The binder covered a patch of a bacterial DUF86 domain-containing protein where an arginine-rich helical surface runs into a loop bearing histidine, tyrosine and tryptophan. It was a helical minibinder of 89 residues. All structures and binding outcomes here were predicted by computer, and none was measured.

Target sequence: MSETHNEARYCRRHIQDMIDYCQKVLSNTEGLDHEAFSTDTLVYDATLRNLELIGEAAIHIPGDLRDAHPEIYWRRFIATRNRLVHGYWGIDDDVIWDVIRTDVPRLLPELRNLLNEVNKESG

Starting binder: MNVEELLEKIRAKMAEAEANGKEKVYEVLKALHEIIQEAGSLEDAAYNVQEYYEGMRKHVAKIEASEEDLEVVRVAGEILEELVEIANQ

This is the structural model for those sequences.
């Protein structure tokens, strides 16, 4: 198996992980308004964890691939992960709500397009 | 100054914070070191550190800040300024 094939498999895994975590965010928050989300401790904590994992997977995507796809808000999700993992102060609930209602739904179809491109290149 | 010299400076500050029992300062320095190392470019590093710093500064402004909370903001701000200066060279 060539080094290029192994790199493509590595990228596909992280892209798929991001897709999976996006789906969990959307599924877990379906039908909730802002107040319901903010007060449901289980959903709130699970959503923060999935946002952390989205950003973590994005860090592992090669920088040149990220630069080739500026339509994906890589920096936004990586910055969110940095606040969640390293920020002892937490993050504003309004910011979290905006990320799950605006940024995650936008990210998911773009990740699916990217995965298709990576799959075609290896296939 | 270059990025590797800045990272070495951050590691030295981490050792000092640890020796002085400043746990919050240590954790923030460790976070800044990781954020800078994980960035794919100086531009991304500066952006990510700026975002982290702004979130911290806003939080500290809302609370009854301890001396260590104020020190954390000062130290992170100094590192951000140095990083931005490196990125503009």
């Amino acid at each position: 198996m060539s080094e290029t094939h192994n790199e493509a498999r590595y990228c596909r895994r992280h892209i798929q992980d991001m897709i999976d975590y996006c789906q969990k965010v959307l599924s877990n928050t379906e039908g909730l308004d802002h107040e319901a989300f903010s007060t449901d401790t289980l959903v709130y904590d699970a959503t923060l964890r999935n946002l952390e994992l989205i950003g973590e997977a994005a860090i592992h995507i090669p920088g040149d691939l990220r630069d080739a796809h500026p339509e994906i808000y890589w920096r936004r999700f990586i910055a969110t992960r940095n606040r969640l993992v390293h920020g002892y102060w937490g993050i504003d609930d309004d910011v979290i709500w905006d990320v799950i209602r605006t940024d995650v739904p936008r990210l998911l179809p773009e990740l699916r397009n990217l995965l298709n491109e990576v799959n075609k290149e290896s296939g | 100054m270059n990025v590797e010299e800045l990272l070495e400076k951050i590691r030295a500050k981490m050792a000092e914070a640890e020796a002085n029992g400043k746990e919050k300062v240590y954790e923030v320095l460790k976070a800044l070191h990781e954020i800078i190392q994980e960035a794919g470019s100086l531009e991304d590093a500066a952006y990510n550190v700026q975002e982290y710093y702004e979130g911290m500064r806003k939080h500290v402004a809302k609370i009854e800040a301890s001396e260590e909370d104020l020190e954390v903001v000062r130290v992170a701000g100094e590192i951000l300024e140095e990083l931005v200066e490196i990125a503009n060279q």

At the start, the binder's second helix laid Lys24 and Val28 against target Tyr88, and Ala31, Glu34 and Ile35 against target His86. Its third helix ran from target Arg75 to target Trp89. Each design carried two mutations in the binder and was compared with the parent, the best sequence up to that point.

The first design combined Ala31Pro with Asp44Trp, and predicted affinity decreased. Ala31 had rested on target His86, while Asp44, in the third helix, had formed a salt bridge with target Arg75. No reliable complex emerged. Proline disrupts helices and tryptophan cannot pair with a charge as aspartate does, so either could have been responsible.

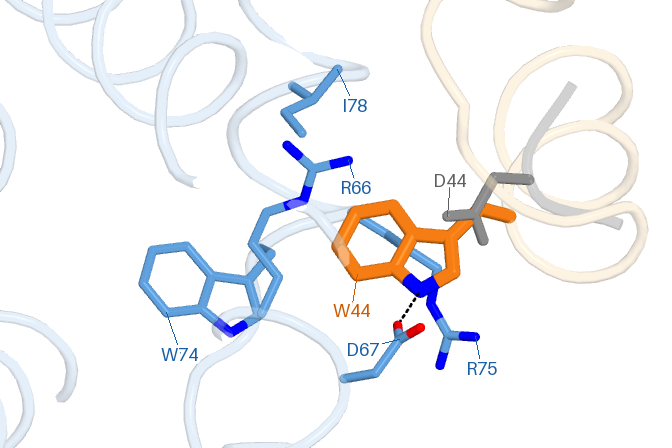
Asp44Trp near target Arg66, Trp74 and Arg75, with the old side chain gray, the new one orange and target residues blue. These views use one predicted model apiece and draw its polar contacts as dashes; a bond that most other predictions lack is treated as absent in the text.

Met56Val with Asp69Val left predicted affinity about the same. Valine kept the third helix's contact with target Trp89, and Val69, in the fourth helix, packed there too, whereas Asp69 had only grazed target Tyr88. Binder Lys24 and Val60 also reached that tryptophan, but Tyr52 left it and Val28 left target Tyr88. The gains and losses may have cancelled, and the parent was retained.

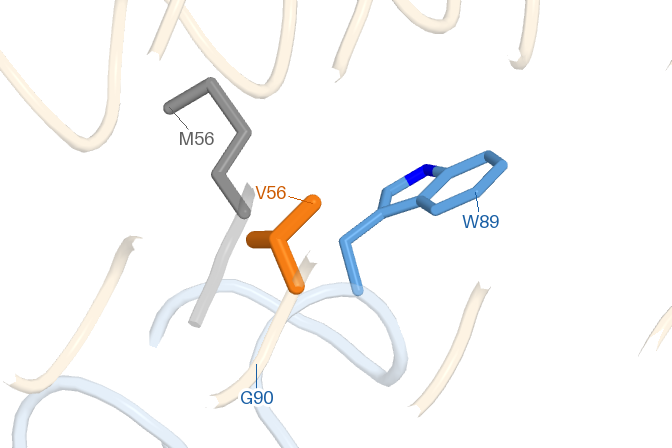
Met56Val beside target Trp89 and Gly90.

The predicted effect of Glu43Pro with Tyr52Gly was negative. Both lay in the third helix, where Glu43 had hardly reached target Arg75, but Tyr52 had packed on target His86 and Trp89 and hydrogen-bonded to the His86 backbone. The binder's placement became uncertain, plausibly because a large ring was gone and both new residues make poor helices.

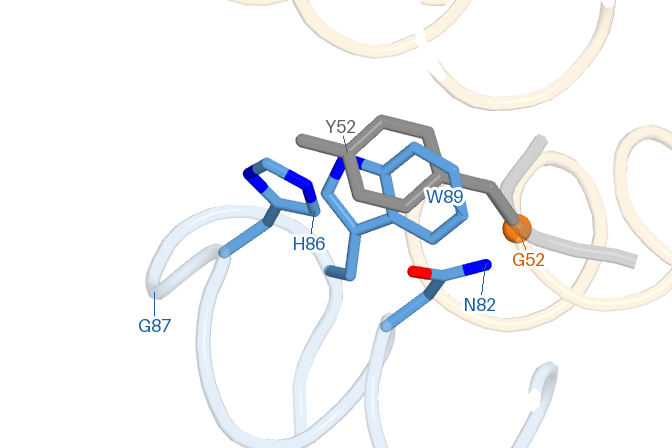
Tyr52Gly near target Asn82, His86 and Trp89.

Pairing Tyr47His with Asp69Asn made no appreciable difference to predicted binding. Histidine packed against target Arg75 as tyrosine had, suggesting that a smaller ring could also lie along the arginine. Asn69 made no lasting contact, but the aspartate had offered little to lose. Neither mutation was kept.

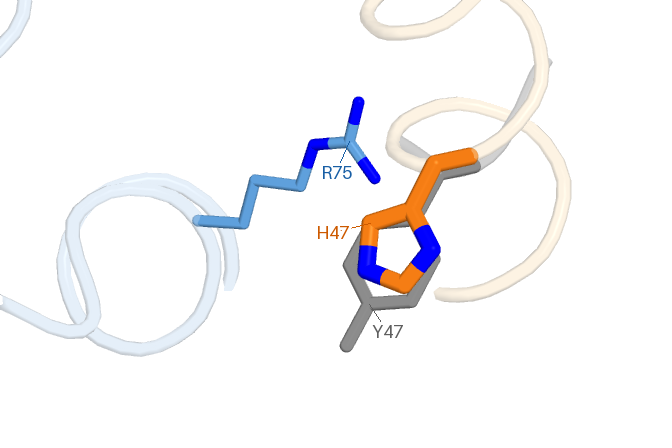
Tyr47His beside target Arg75.

Ile35Gln with Tyr52Asp brought a predicted loss. Ile35 had packed on target Asn82 and His86, and Tyr52 had also leaned on that histidine. The complex could not be modelled with confidence. Replacing both with polar side chains probably stripped away nonpolar cover, and the aspartate may have been costly to bury.

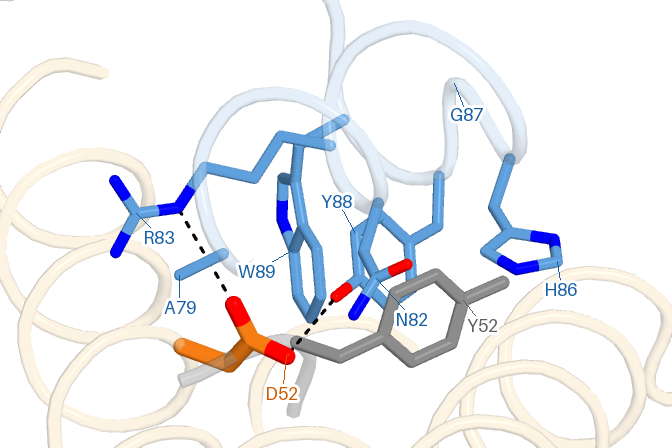
Tyr52Asp near target Asn82, Arg83, His86 and Trp89.

The next design, Ile35Met with Glu51Gly, was expected to hurt binding. It yielded no dependable arrangement of the two proteins. Methionine is hydrophobic, but may have fitted target Asn82 and His86 less well than branched isoleucine. Glycine removed the side chain that had packed on target Ala79 and could have loosened the third helix.

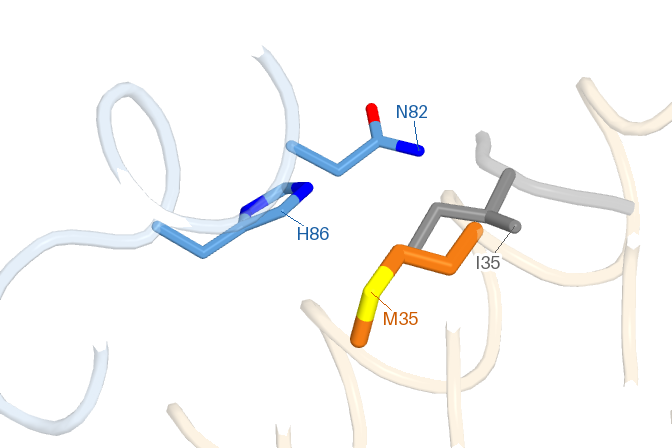
Ile35Met beside target Asn82 and His86.

With Glu34Met and Tyr52Thr, predicted affinity decreased sharply. Glu34 had both packed on target His86 and hydrogen-bonded to it, a bond methionine is poorly equipped to make. Threonine was probably too short to span target His86 and Trp89 as Tyr52 had. The binder found no convincing position.

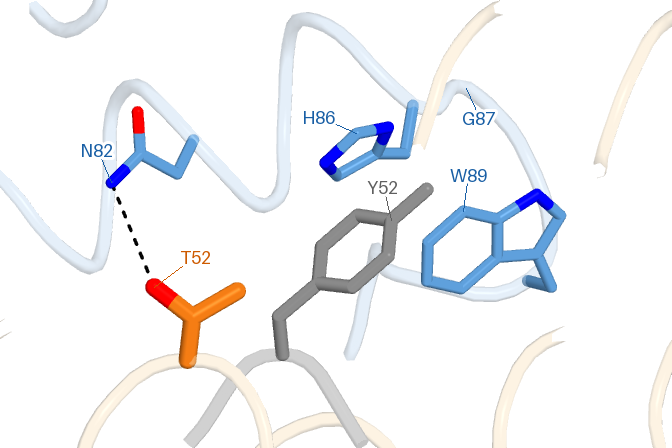
Tyr52Thr near target Asn82, His86 and Trp89.

Glu38Lys with Tyr52Phe produced a predicted gain. Glu38, in the second helix, had packed on target Ile59 and paired with target Arg81. Lysine formed a salt bridge with target Glu56 instead, although its positive charge remained close to Arg81. Phe52 lost the backbone hydrogen bond but kept its packing on target His86 and Trp89 and added target Asn82. Given the glycine, aspartate and threonine designs, the ring seemed to matter more than the hydroxyl, though neither mutation could be credited alone. This design became the parent.

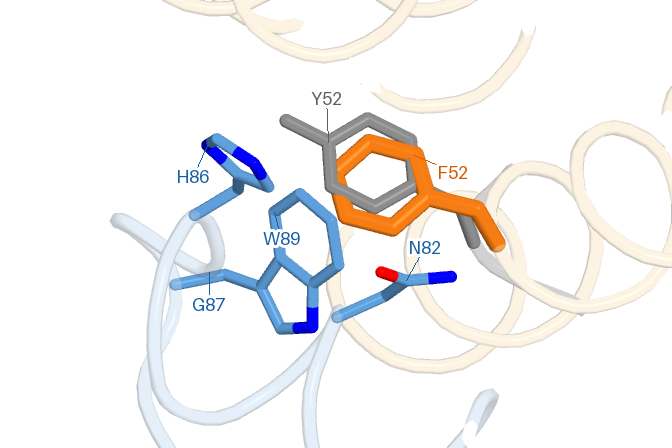
Tyr52Phe beside target Asn82, His86 and Trp89.

Val28Ile with Glu51Phe had a strongly negative predicted effect. In the new parent, Val28 packed on target Tyr88, and Glu51 both touched target Ala79 and formed a salt bridge with target Arg83. The mutant gave no trustworthy complex. Isoleucine added only one carbon, so replacing the acid with a bulky ring was the likelier cause, though this was not tested separately.

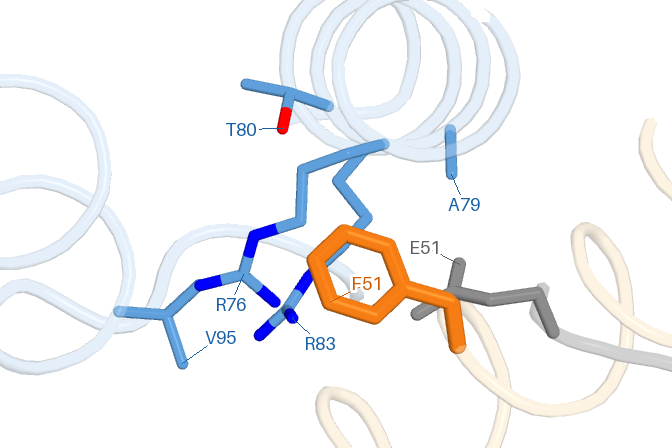
Glu51Phe near target Ala79, Thr80 and Arg83.

A large predicted loss followed Glu34Trp with Ile35Gln. In the parent, Glu34 paired with target Arg81 as well as bonding to target His86. Tryptophan removed that charge and added bulk, while glutamine put a polar group where Ile35 had packed on target Asn82 and His86. How this binder would sit was left unresolved.

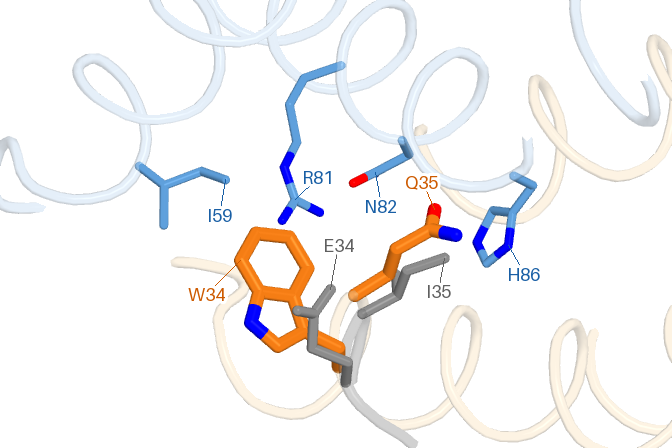
Glu34Trp and Ile35Gln near target Arg81, Asn82 and His86.

Asp44Phe with Val72Trp was expected to hurt binding badly. Asp44 had bridged target Arg66 and Arg75, and Val72, in the fourth helix, had packed on target Tyr88. No credible complex was obtained. Phenylalanine could form neither salt bridge, and tryptophan may have overfilled the valine's space.

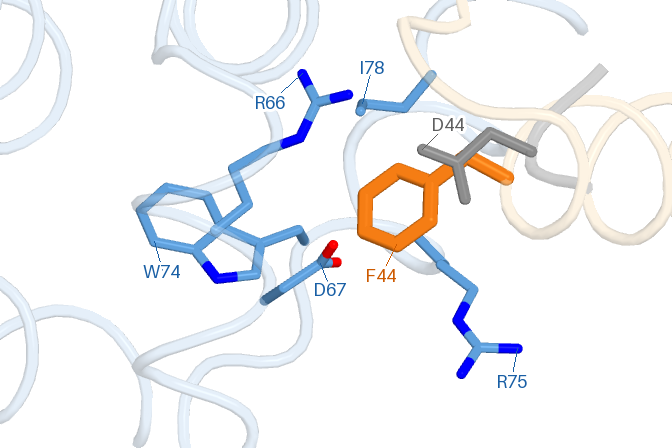
Asp44Phe near target Arg66, Trp74 and Arg75.

Predicted affinity fell steeply for Glu34Val with Tyr47Phe, and the binding geometry was uncertain. Phenylalanine preserved a ring like the one that had packed on target Arg75, where histidine had been tolerated. Suspicion therefore fell mainly on valine, which could not reproduce the polar bonds from Glu34 to target Arg81 and His86.

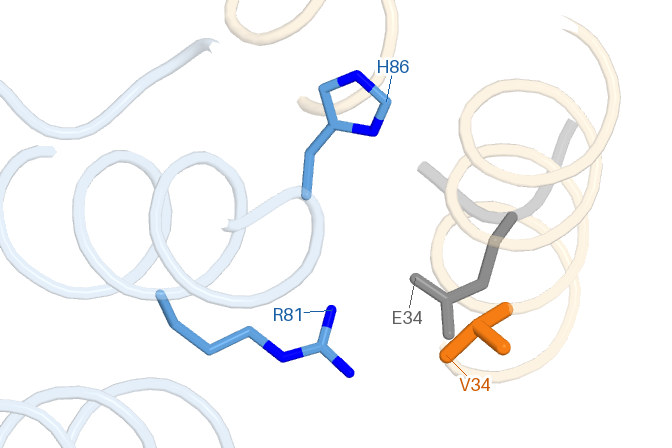
Glu34Val near target Arg81 and His86.

For Val28Arg with Asp44Asn, the predicted effect was negative. Arg28 still packed on target Tyr88, and binder His59 joined it, but Lys24 lost that contact and Phe52 lost target Asn82. Asn44 made a hydrogen bond to target Arg75 in place of the salt bridges to Arg66 and Arg75. Since asparagine nearly matches aspartate in shape, this suggested that the charge mattered, although Arg28 may have shared the blame.

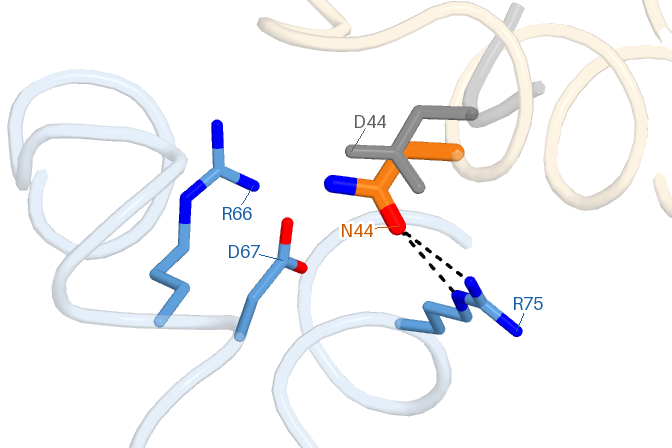
Asp44Asn near target Arg66, Asp67 and Arg75.

Ala31Leu with Ile35Val caused a large decrease in predicted affinity. The original residues, one helical turn apart, had both packed on target His86, with Ile35 also touching target Asn82. The mutant could not be placed reliably. Leucine may have crowded the histidine while valine left a gap, so staying hydrophobic was apparently not enough.

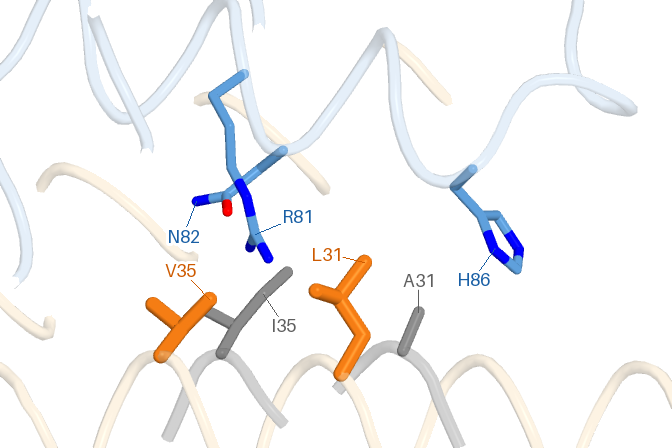
Ala31Leu and Ile35Val near target Arg81, Asn82 and His86.

Glu43Tyr with Met56Trp gave a heavy predicted loss, with no well-defined complex. Glu43 had only brushed target Arg75, though its charge may have suited that basic surface. Met56 had packed on target Trp89, where valine had been accommodated, and a rigid tryptophan may have been too large.

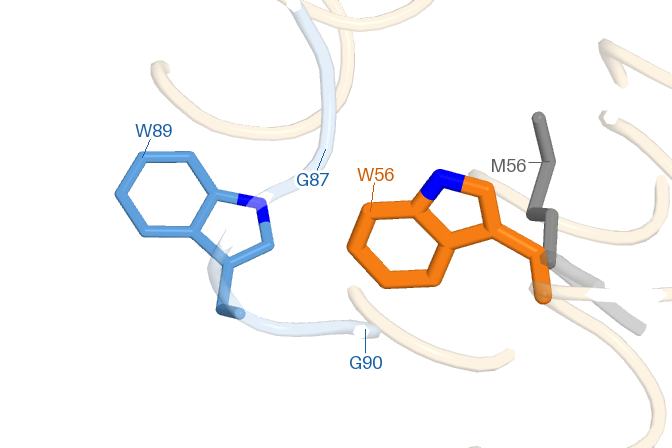
Met56Trp near target Gly87, Trp89 and Gly90.

With Asn48Gln and Ala76Gly, predicted affinity increased greatly. Asn48, in the third helix, had scarcely reached target Ile78 and Asn82. Glutamine, one methylene longer, packed on target Ile78 and Ala79 and hydrogen-bonded to the Asn82 residue and to the backbone of Arg75 and Ala79 on the same target helix. Position 76, in the binder's fourth helix, made no steady contact before or after. The longer reach of Gln48 was thus the likely explanation, although an indirect effect of glycine could not be excluded. Both were carried into the next parent.

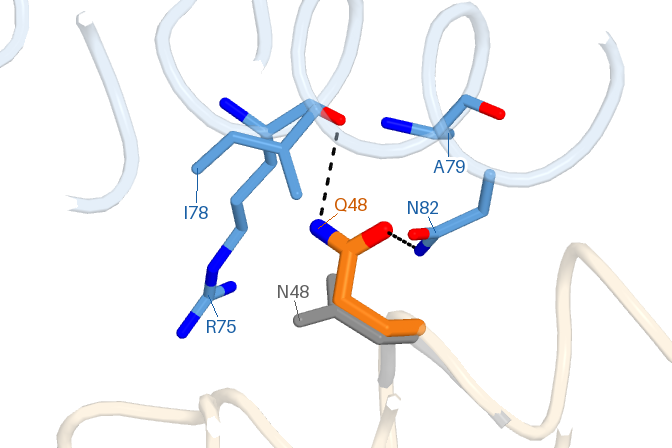
Asn48Gln beside target Arg75, Ile78, Ala79 and Asn82.

Gln50Arg with Met56Val had a positive predicted effect, and both were kept. Position 50, in the third helix, had no lasting target contact with either side chain. Val56 packed on target Trp89 as methionine had, and binder Val28 and Val72 now did so too. The smaller residue may have let the tryptophan settle among them. However, Met56Val had been neutral alongside Asp69Val in an earlier parent, so any benefit may have depended on context, and the contacts did not explain what Arg50 contributed.

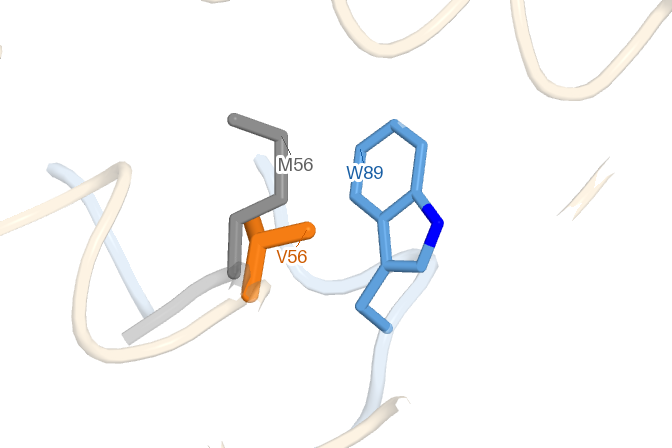
Met56Val beside target Trp89.

This last design was the best overall, with a confidently modelled interface and a large predicted gain over the start. It carried Glu38Lys, Asn48Gln, Gln50Arg, Tyr52Phe, Met56Val and Ala76Gly.

Final binder: MNVEELLEKIRAKMAEAEANGKEKVYEVLKALHEIIQKAGSLEDAAYQVREFYEGVRKHVAKIEASEEDLEVVRVGGEILEELVEIANQ

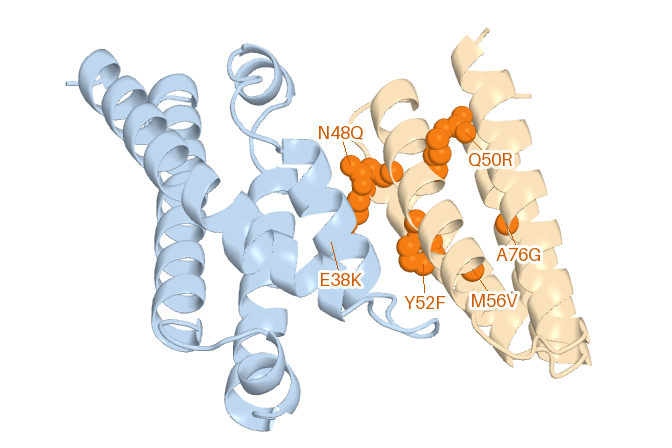
The final complex, with the target pale blue, the binder pale orange and side chains that differ from the start shown as orange spheres.

Although mutations were only tested in pairs, the predictions favored a consistent pattern. Along the target's helical surface, they favored acids at binder positions 34 and 44, facing target Arg81 and the Arg66 and Arg75 pair, and retention of Glu51 beside target Ala79. Glutamine at 48 reached the target backbone and Asn82, lysine at 38 paired with target Glu56, and a ring at 47 lay against target Arg75. Around target His86, they favored small Ala31, branched Ile35 and an aromatic ring at 52, with compact valines at 28, 56 and 72 against target Trp89. They disfavored designs that removed those acids, lost the ring at 52, put proline in the contacting helices or forced bulky side chains against the target's loop.